# Side-chain chemistry of a minibinder against an NAD-dependent epimerase/dehydratase

A surface that mixes hydrophobic side chains, charges and exposed backbone poses a chemical problem: a binder must cover the nonpolar patches without stranding polar groups. The site studied here, on an NAD-dependent epimerase/dehydratase family protein from Pseudomonadota, presented such a surface. All structures and binding effects below were computed, and none was measured.

Target sequence: MAVELTFLSRPRIAFVTGATGLLGNNLVRELRAGGWQVRGLVRSLEKGREQFPDGKVEIIKGDMLHVSDFEAALQGVDTVFHTAACFRDAYKGGKHWKELYAVNVDGTRTLLDHARRQGVQRFVHTSSIAVLHGSSGQLIDETMLRAEKDADDYYRSKILSDQVVLSFLDENPDFWATLVLPGWMHGPGDIGPTSAGQTFLDVANGRLPGIPPRVVLYCGCP

Starting minibinder: MSRPEKMIKEGEEFAKENNLSIKSERTKDDDDDDDIEELPIEIRNKDGKLVFALKMRENKKKNGTIVRTIEIFGGDDDDDYQVLVIIERRPRS

The predicted pose of the binder on its target:
């Protein structure tokens, strides 16, 4: 029991896809504060350097369309935090399904394959509560994925991405993965859960996110 | 001490330190296939108004999947609602 507390090892290495995105950059900050060594996948070295100017995040250039190009950066990684996704492009019109599928579905499968091959200890997949269906009071579980016909193309790609992860786990029962499905509602007062980055860090450390320090701020006490 | 009991005690300590009150009621589901535990928590200010409500649920499925749900309810009738679901599968042995 006490042995693990006294046995110091090298910092765990986190590989964060989508490192310059809203979720990804927040997660990188939390991981660094938590003592992790961080490798951030970015599509633009310039944007990566602007986002992380102190040089303490290892910037890996690549994208989810070409996972093999950055496979070597997965060597020695403890945990992959997969936050990269092709987002809905509502203002461009036209067909975007091929890109959504290639990035969100094929990219996720390929990343899982490479992570397993490189000996990654854990894979944390970013999803959304919007990929599930159910009524108030229903017990939610992994079988409640929405039918892909009932979702717009972005959420359809996320549903399929989740199915890829779950199928991968069935095929690889010795692989450790966690799907995080945030349901961040935009209500007044912002009583949301722990920050997105802290939520993912809690998951990596085996903790439940649950003690809401923000209760004091919300109660409005003088 | 079980996880729900530990969380109740931690919440009570937080509420005491912050002049809040907490009420909780642990439940167990009677399903014979899954292990389901729920922990509803209500947090009220010194005027008795509901500030915050949590419902934490853990469902340990027979196939080894663990599903955790954290539901957060705003304190007004307008019901701001947030939910976080975590689906996890750990390596066997």
């Amino acid at each position: 029991m006490a042995v693990e507390l006294t046995f110091l090892s090298r910092p765990r290495i986190a590989f964060v896809t989508g490192a310059t995105g809203l979720l990804g950059n927040n997660l990188v900050r939390e991981l660094r504060a938590g003592g992790w060594q961080v490798r951030g996948l970015v599509r633009s070295l310039e944007k990566g350097r602007e986002q992380f100017p102190d040089g303490k995040v290892e910037i890996i250039k690549g994208d989810m369309l070409h996972v093999s190009d950055f496979e070597a950066a997965l060597q020695g990684v403890d945990t992959v935090f997969h936050t990269a996704a092709c987002f809905r492009d509502a203002y461009k019109g036209g067909k975007h399904w091929k890109e959504l599928y290639a990035v969100n579905v094929d990219g996720t499968r390929t990343l899982l394959d490479h992570a397993r091959r490189q000996g990654v200890q854990r894979f944390v997949h970013t999803s959304s509560i919007a990929v599930l269906h159910g009524s108030s009071g229903q017990l939610i579980d992994e079988t409640m994925l929405r039918a892909e016909k009932d979702a717009d193309d972005y959420y359809r790609s996320k549903i399929l991405s989740d199915q890829v992860v779950l199928s991968f786990l069935d095929e690889n029962p010795d692989f450790w993965a966690t799907l995080v499905l945030p349901g961040w509602m935009h209500g007044p007062g912002d009583i949301g859960p722990t920050s997105a980055g802290q939520t993912f860090l809690d998951v990596a450390n085996g903790r439940l996110p649950g003690i809401p320090p923000r209760v004091v701020l919300y109660c409005g006490c003088p | 001490m079980s996880r729900p009991e530990k969380m109740i005690k931690e919440g009570e300590e937080f509420a005491k330190e912050n002049n809040l009150s907490i009420k909780s009621e642990r439940t167990k589901d009677d399903d014979d296939d899954d292990d389901i535990e729920e922990l509803p928590i209500e947090i009220r200010n010194k005027d008795g108004k509901l500030v915050f409500a949590l419902k934490m649920r853990e469902n340990k499925k027979k196939n080894g999947t663990i599903v955790r749900t954290i539901e957060i309810f705003g304190g007004d009738d307008d019901d701001d609602y947030q939910v976080l679901v975590i689906i996890e599968r750990r390596p066997r042995s």

The binder's fifth strand began paired with the target backbone between Ala177 and Gly183. Each trial edited the best design so far, called the reference, and was compared with it. Residues numbered up to 93 belong to the binder, and all higher numbers cited belong to the target.

## p.Glu88Phe and p.Pro91Asp

Trial 1 scored far below the starting design. Glu88, on strand 5, had formed a salt bridge with target Arg122 and hydrogen bonds with Trp176 and Thr178, while Pro91, in the following loop, had rested against Asp174 and Trp176. Phenylalanine cannot replace those polar bonds, and aspartate may have been repelled by Asp174, but the binder could no longer be placed reliably.

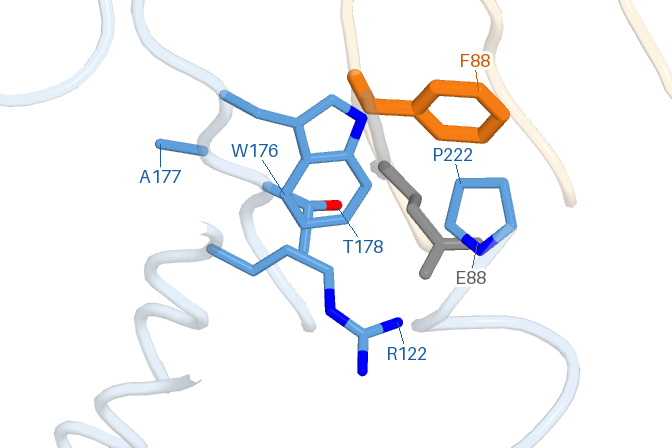
The p.Glu88Phe edit beside target Arg122, Trp176 and Thr178, with the old side chain gray, the new one orange and target residues blue. The close-ups each come from a single predicted structure, whose polar contacts are dashed; a bond that most other predictions lack is treated as absent in the text.

## p.Val83Ile and p.Arg92Tyr

Predicted binding was essentially unchanged in trial 2, and neither edit was kept. On strand 5, Ile83 preserved valine's packing against target Ile129 and its backbone bond to Gly183, as suits a similar branched hydrophobe. Loop residue Arg92 had only grazed Pro173, and tyrosine found no lasting partner.

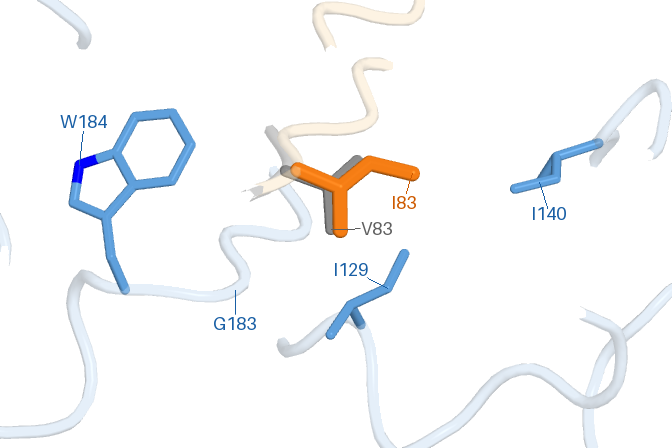
The p.Val83Ile edit with target Ile129 and Gly183.

## p.Gly11Tyr and p.Arg68Asn

Trial 3 scored above the reference and replaced it. Where glycine in helix 1 had made no stable contact, Tyr11 lay against target Pro213 and hydrogen-bonded to the Ile211 backbone. Asn68, on strand 4, touched Leu208 as arginine had. Tyrosine's ring and hydroxyl plausibly suited this proline-rich stretch, although the binder also shifted and neither edit was tested alone.

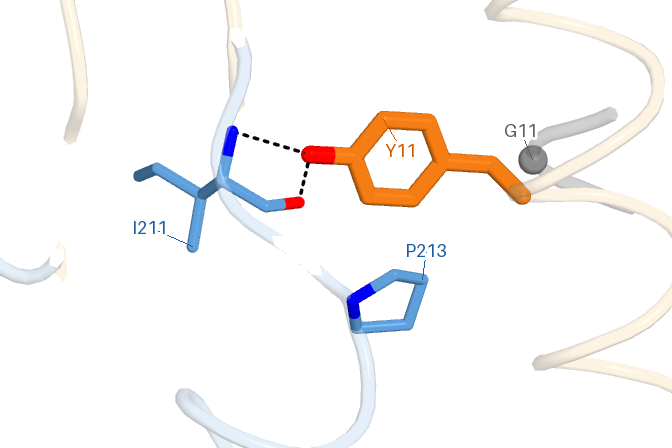
The p.Gly11Tyr edit with target Ile211 and Pro213.

## p.Gln82Glu and p.Val83Thr

These edits were predicted to weaken binding greatly, and trial 4 was discarded. On strand 5, Gln82 had contacted target Trp184, and Val83 had contacted Ile129. Adding charge and a hydroxyl beside these nonpolar groups may have made burial costly, but no dependable binding arrangement emerged.

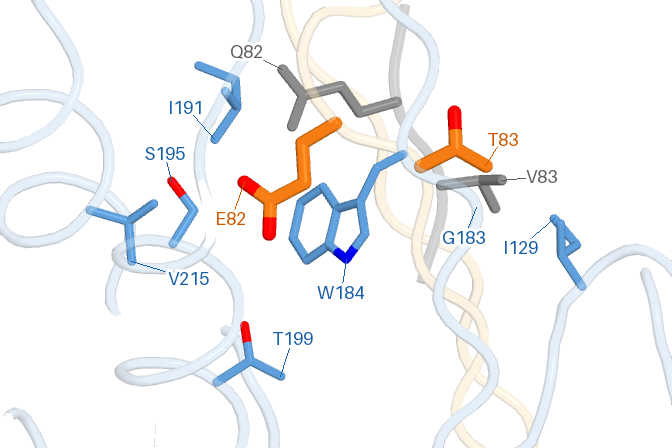
The p.Gln82Glu and p.Val83Thr edits with target Ile129, Gly183 and Trp184.

## p.Asp29Arg and p.Pro40Asp

Predicted binding improved in trial 5, which became the reference. Neither original residue had engaged the target consistently. Afterwards, Arg29 on strand 1 merely brushed target Leu139, and Asp40 on strand 2 remained uninvolved. These contacts did not explain the gain, which may have been indirect: Arg3 acquired a hydrogen bond to the Leu208 backbone, and Phe52 regained contact with Val215.

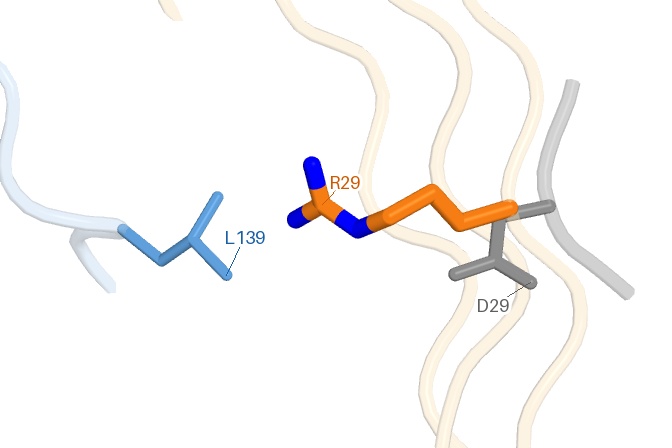
The p.Asp29Arg edit with target Leu139.

## p.Met56Ile and p.Glu88Asp

Trial 6 scored about level with the reference, which was retained. Ile56, on strand 3, reached target Leu208, whereas methionine had lacked a steady partner. Asp88 maintained glutamate's salt bridge to Arg122 and hydrogen bonds to Trp176 and Thr178, suggesting that the shorter acid sufficed.

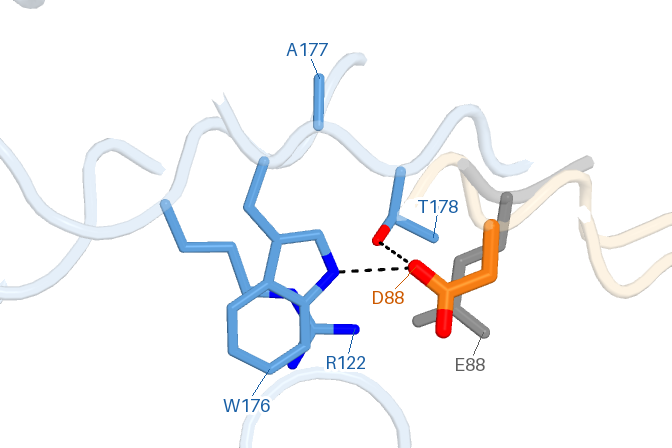
The p.Glu88Asp edit with target Arg122, Trp176 and Thr178.

## p.Glu71Gln and p.Glu88Asp

This pair was predicted to strengthen binding, and trial 7 was carried forward. On strand 4, Glu71 had hydrogen-bonded to target Ser136. Gln71 instead bonded to the backbone of Gln138 and Ile140 and lay against Leu139, while Asp88 again preserved the acid's contacts. Given trial 6, glutamine was the likelier contributor, perhaps because its amide can both donate and accept hydrogen bonds.

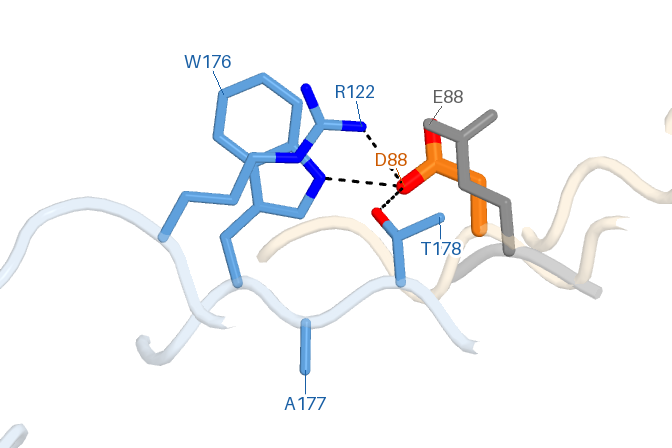
The p.Glu88Asp edit with target Arg122, Trp176 and Thr178.

## p.Arg3Ile and p.Ile87Leu

Predicted binding was reduced in trial 8, so the reference stood. In helix 1, Ile3 lost arginine's bond to the target Leu208 backbone and its contact with Gly210. Leu87 kept strand 5 paired with Leu179, but packed against that residue instead of Leu181. Either the detached helix residue or the altered branching could have been responsible.

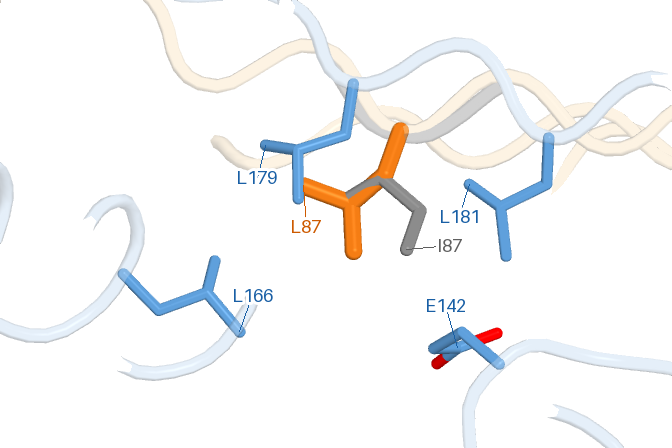
The p.Ile87Leu edit with target Glu142, Leu179 and Leu181.

## p.Gln71Leu and p.Arg90Val

Trial 9 scored far below the reference and was rejected. Leucine cannot form Gln71's side-chain bonds to the target backbone, and it lost steady contact altogether. In the terminal loop, Val90 scarcely reached Trp176, against which the longer arginine had lain. The binder shifted, possibly because both supports were weakened together.

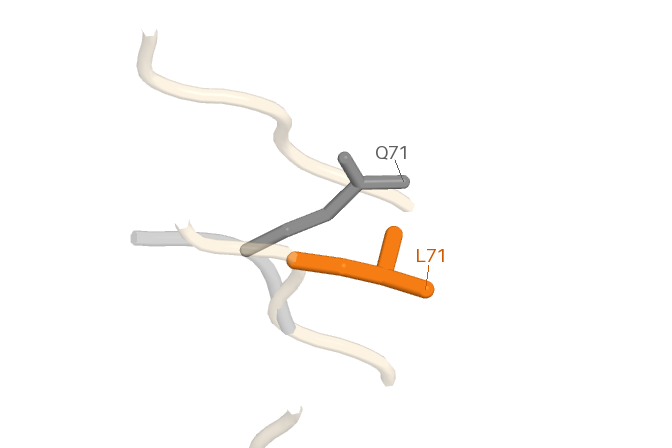
The p.Gln71Leu edit, with the old binder overlaid on the new pose and no target residue near enough to draw.

## p.Tyr11Met and p.Asp88Glu

Predicted binding fell in trial 10, and both edits were dropped. Met11 touched target Ile211 and Pro213, but lacked tyrosine's bonds to the Ile211 and Pro212 backbone and its packing against Pro212 and Val216. Glu88 retained the polar contacts of aspartate, making loss of the tyrosine the more plausible cause.

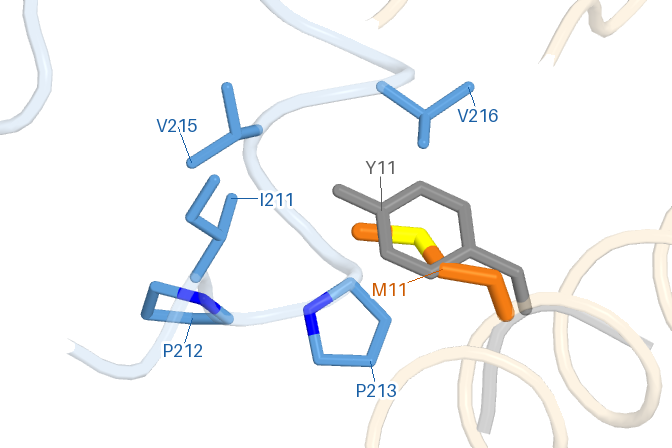
The p.Tyr11Met edit with target Ile211, Pro212, Pro213 and Val216.

## p.Tyr11Trp and p.Gln82Leu

Trial 11 scored below the reference, which remained in place. Trp11 reproduced tyrosine's packing and its bond to target Ile211, but not the bond to Pro212. Leu82 contacted Ile211, giving up glutamine's contact with Ile140 and backbone pairing with Trp184. The added hydrophobic surface apparently did not compensate.

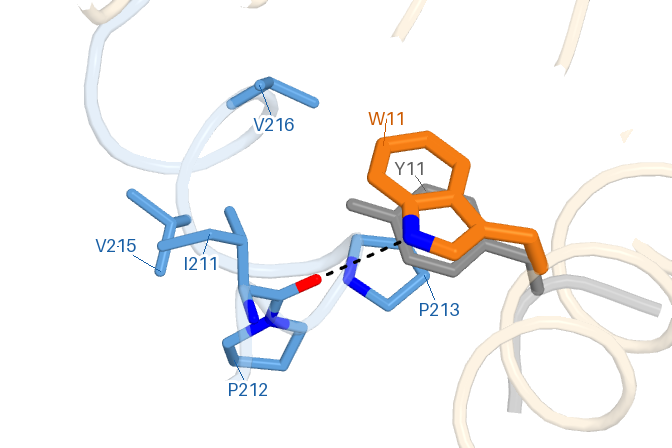
The p.Tyr11Trp edit with target Ile211, Pro212, Pro213 and Val216.

## p.Arg3Lys and p.Leu54Phe

The edits of trial 12 were predicted to weaken binding and were not adopted. Lys3 kept the bond to the target Leu208 backbone but left Gly210. On strand 3, Phe54 pressed against Ile211, which leucine had only skimmed. The larger ring may have disturbed helix 1, since Met7 lost Ile211 and Tyr11 lost Pro212.

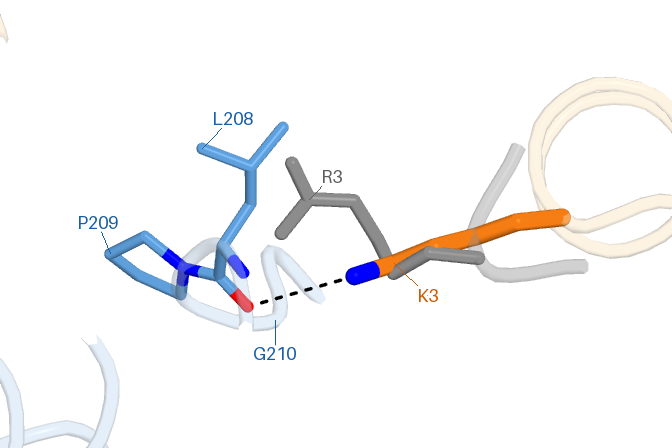
The p.Arg3Lys edit with target Leu208, Pro209 and Gly210.

## p.Glu10Met and p.Lys61Leu

Predicted binding was sharply reduced in trial 13, leaving the reference in place. In helix 1, Met10 contacted target Pro212, whereas glutamate had contacted Pro213. On strand 3, uncharged Leu61 could not sustain lysine's salt bridge with Glu142. That loss may have mattered, although Arg89 gained a bridge to Glu142 and several helix contacts also disappeared.

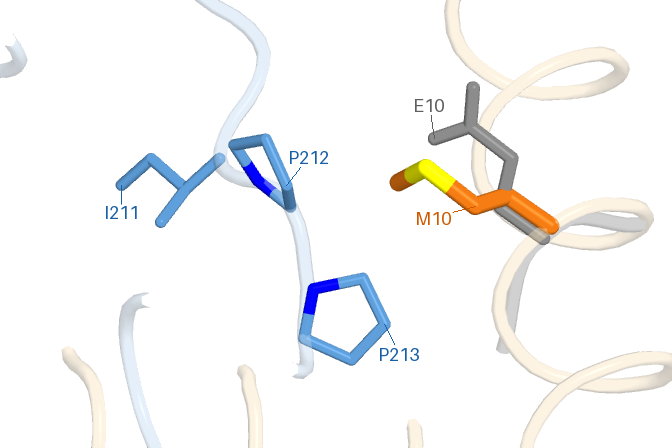
The p.Glu10Met edit with target Pro212 and Pro213.

## p.Asp80Leu and p.Leu84His

Trial 14 scored below the reference and was set aside. On strand 5, Leu80 exchanged aspartate's hydrogen bonds with target Ser136 and the Gly137 backbone for contact with Met185. His84 lay along Pro182, Gly183 and Trp184, abandoning leucine's partners Thr199 and Pro209. Each edit reversed the polarity of its position, and either may have been a poorer match.

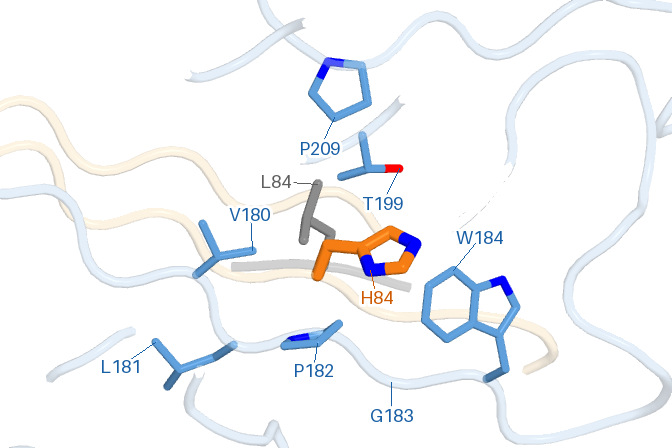
The p.Leu84His edit with target Pro182, Trp184, Thr199 and Pro209.

## p.Val67Tyr and p.Asn68Ile

A large loss of binding was predicted for trial 15, and these strand 4 edits were discarded. Tyr67 extended valine's contact with target Glu142, adding Asp141 and a bond to the Glu142 backbone, but Ile68 lost asparagine's contact with Leu208. The extra bulk may have displaced the binder, which moved and lost contacts through Arg3 and Met7.

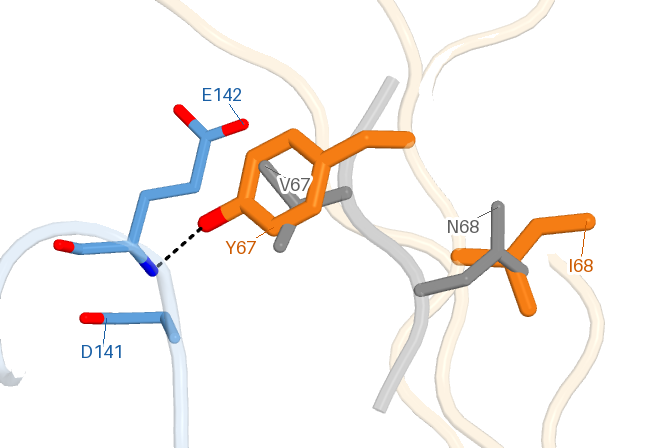
The p.Val67Tyr and p.Asn68Ile edits beside target Asp141 and Glu142, with the old binder overlaid on the new pose.

## p.Arg3Leu and p.Gln82Ser

Predicted binding was about the same in trial 16, and the reference was kept. Leu3 replaced arginine's hydrogen bond with packing against target Leu208. Ser82 touched Trp184, without glutamine's backbone pairing or Ile140 contact. Neither original bond therefore seemed indispensable, although new contacts elsewhere, including a salt bridge from Arg57 to Asp141, may have compensated.

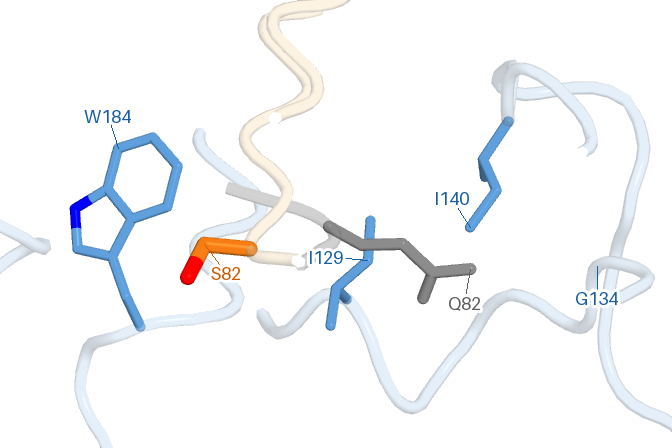
The p.Gln82Ser edit with target Ile140 and Trp184.

## The resulting design and the preferences of the site

The best design came from trial 7 and carried p.Gly11Tyr, p.Asp29Arg, p.Pro40Asp, p.Arg68Asn, p.Glu71Gln and p.Glu88Asp. It scored far above the start, with a confidently predicted interface.

Final sequence: MSRPEKMIKEYEEFAKENNLSIKSERTKRDDDDDDIEELDIEIRNKDGKLVFALKMRENKKKNGTIVNTIQIFGGDDDDDYQVLVIIDRRPRS

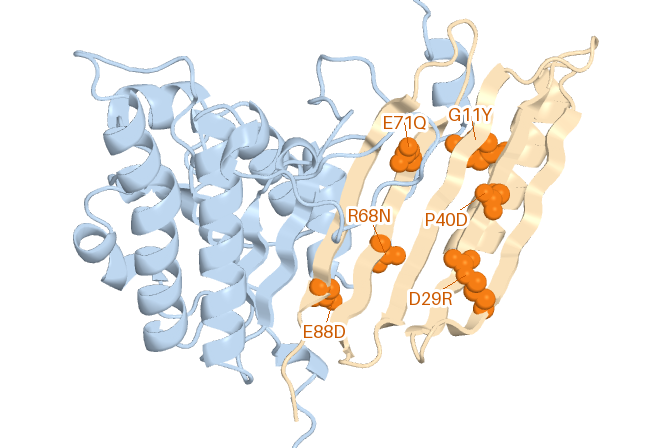
The final complex, with the target pale blue, the binder pale orange and side chains differing from the start as orange spheres.

The predictions favored a binder whose fifth strand paired with the target backbone, with hydrophobic residues at positions 83 to 87 and an acid, either aspartate or glutamate, at 88 facing target Arg122. In helix 1, they favored tyrosine at 11, which combined packing and backbone hydrogen bonds along target Ile211 to Val216. Around the target loop from Ser136 to Glu142, they favored polar partners: glutamine at 71, aspartate at 80 and lysine at 61.

Because edits came in pairs, these preferences remained inferences. Designs scored lower when they replaced those polar partners with leucine, removed the acid at 88, substituted Tyr11, made positions 82 to 84 more polar, enlarged residues 54 or 67, or shortened Arg90 beside target Trp176. The predictions thus favored preserving hydrogen bonds and charge pairs over trading them for hydrophobic bulk.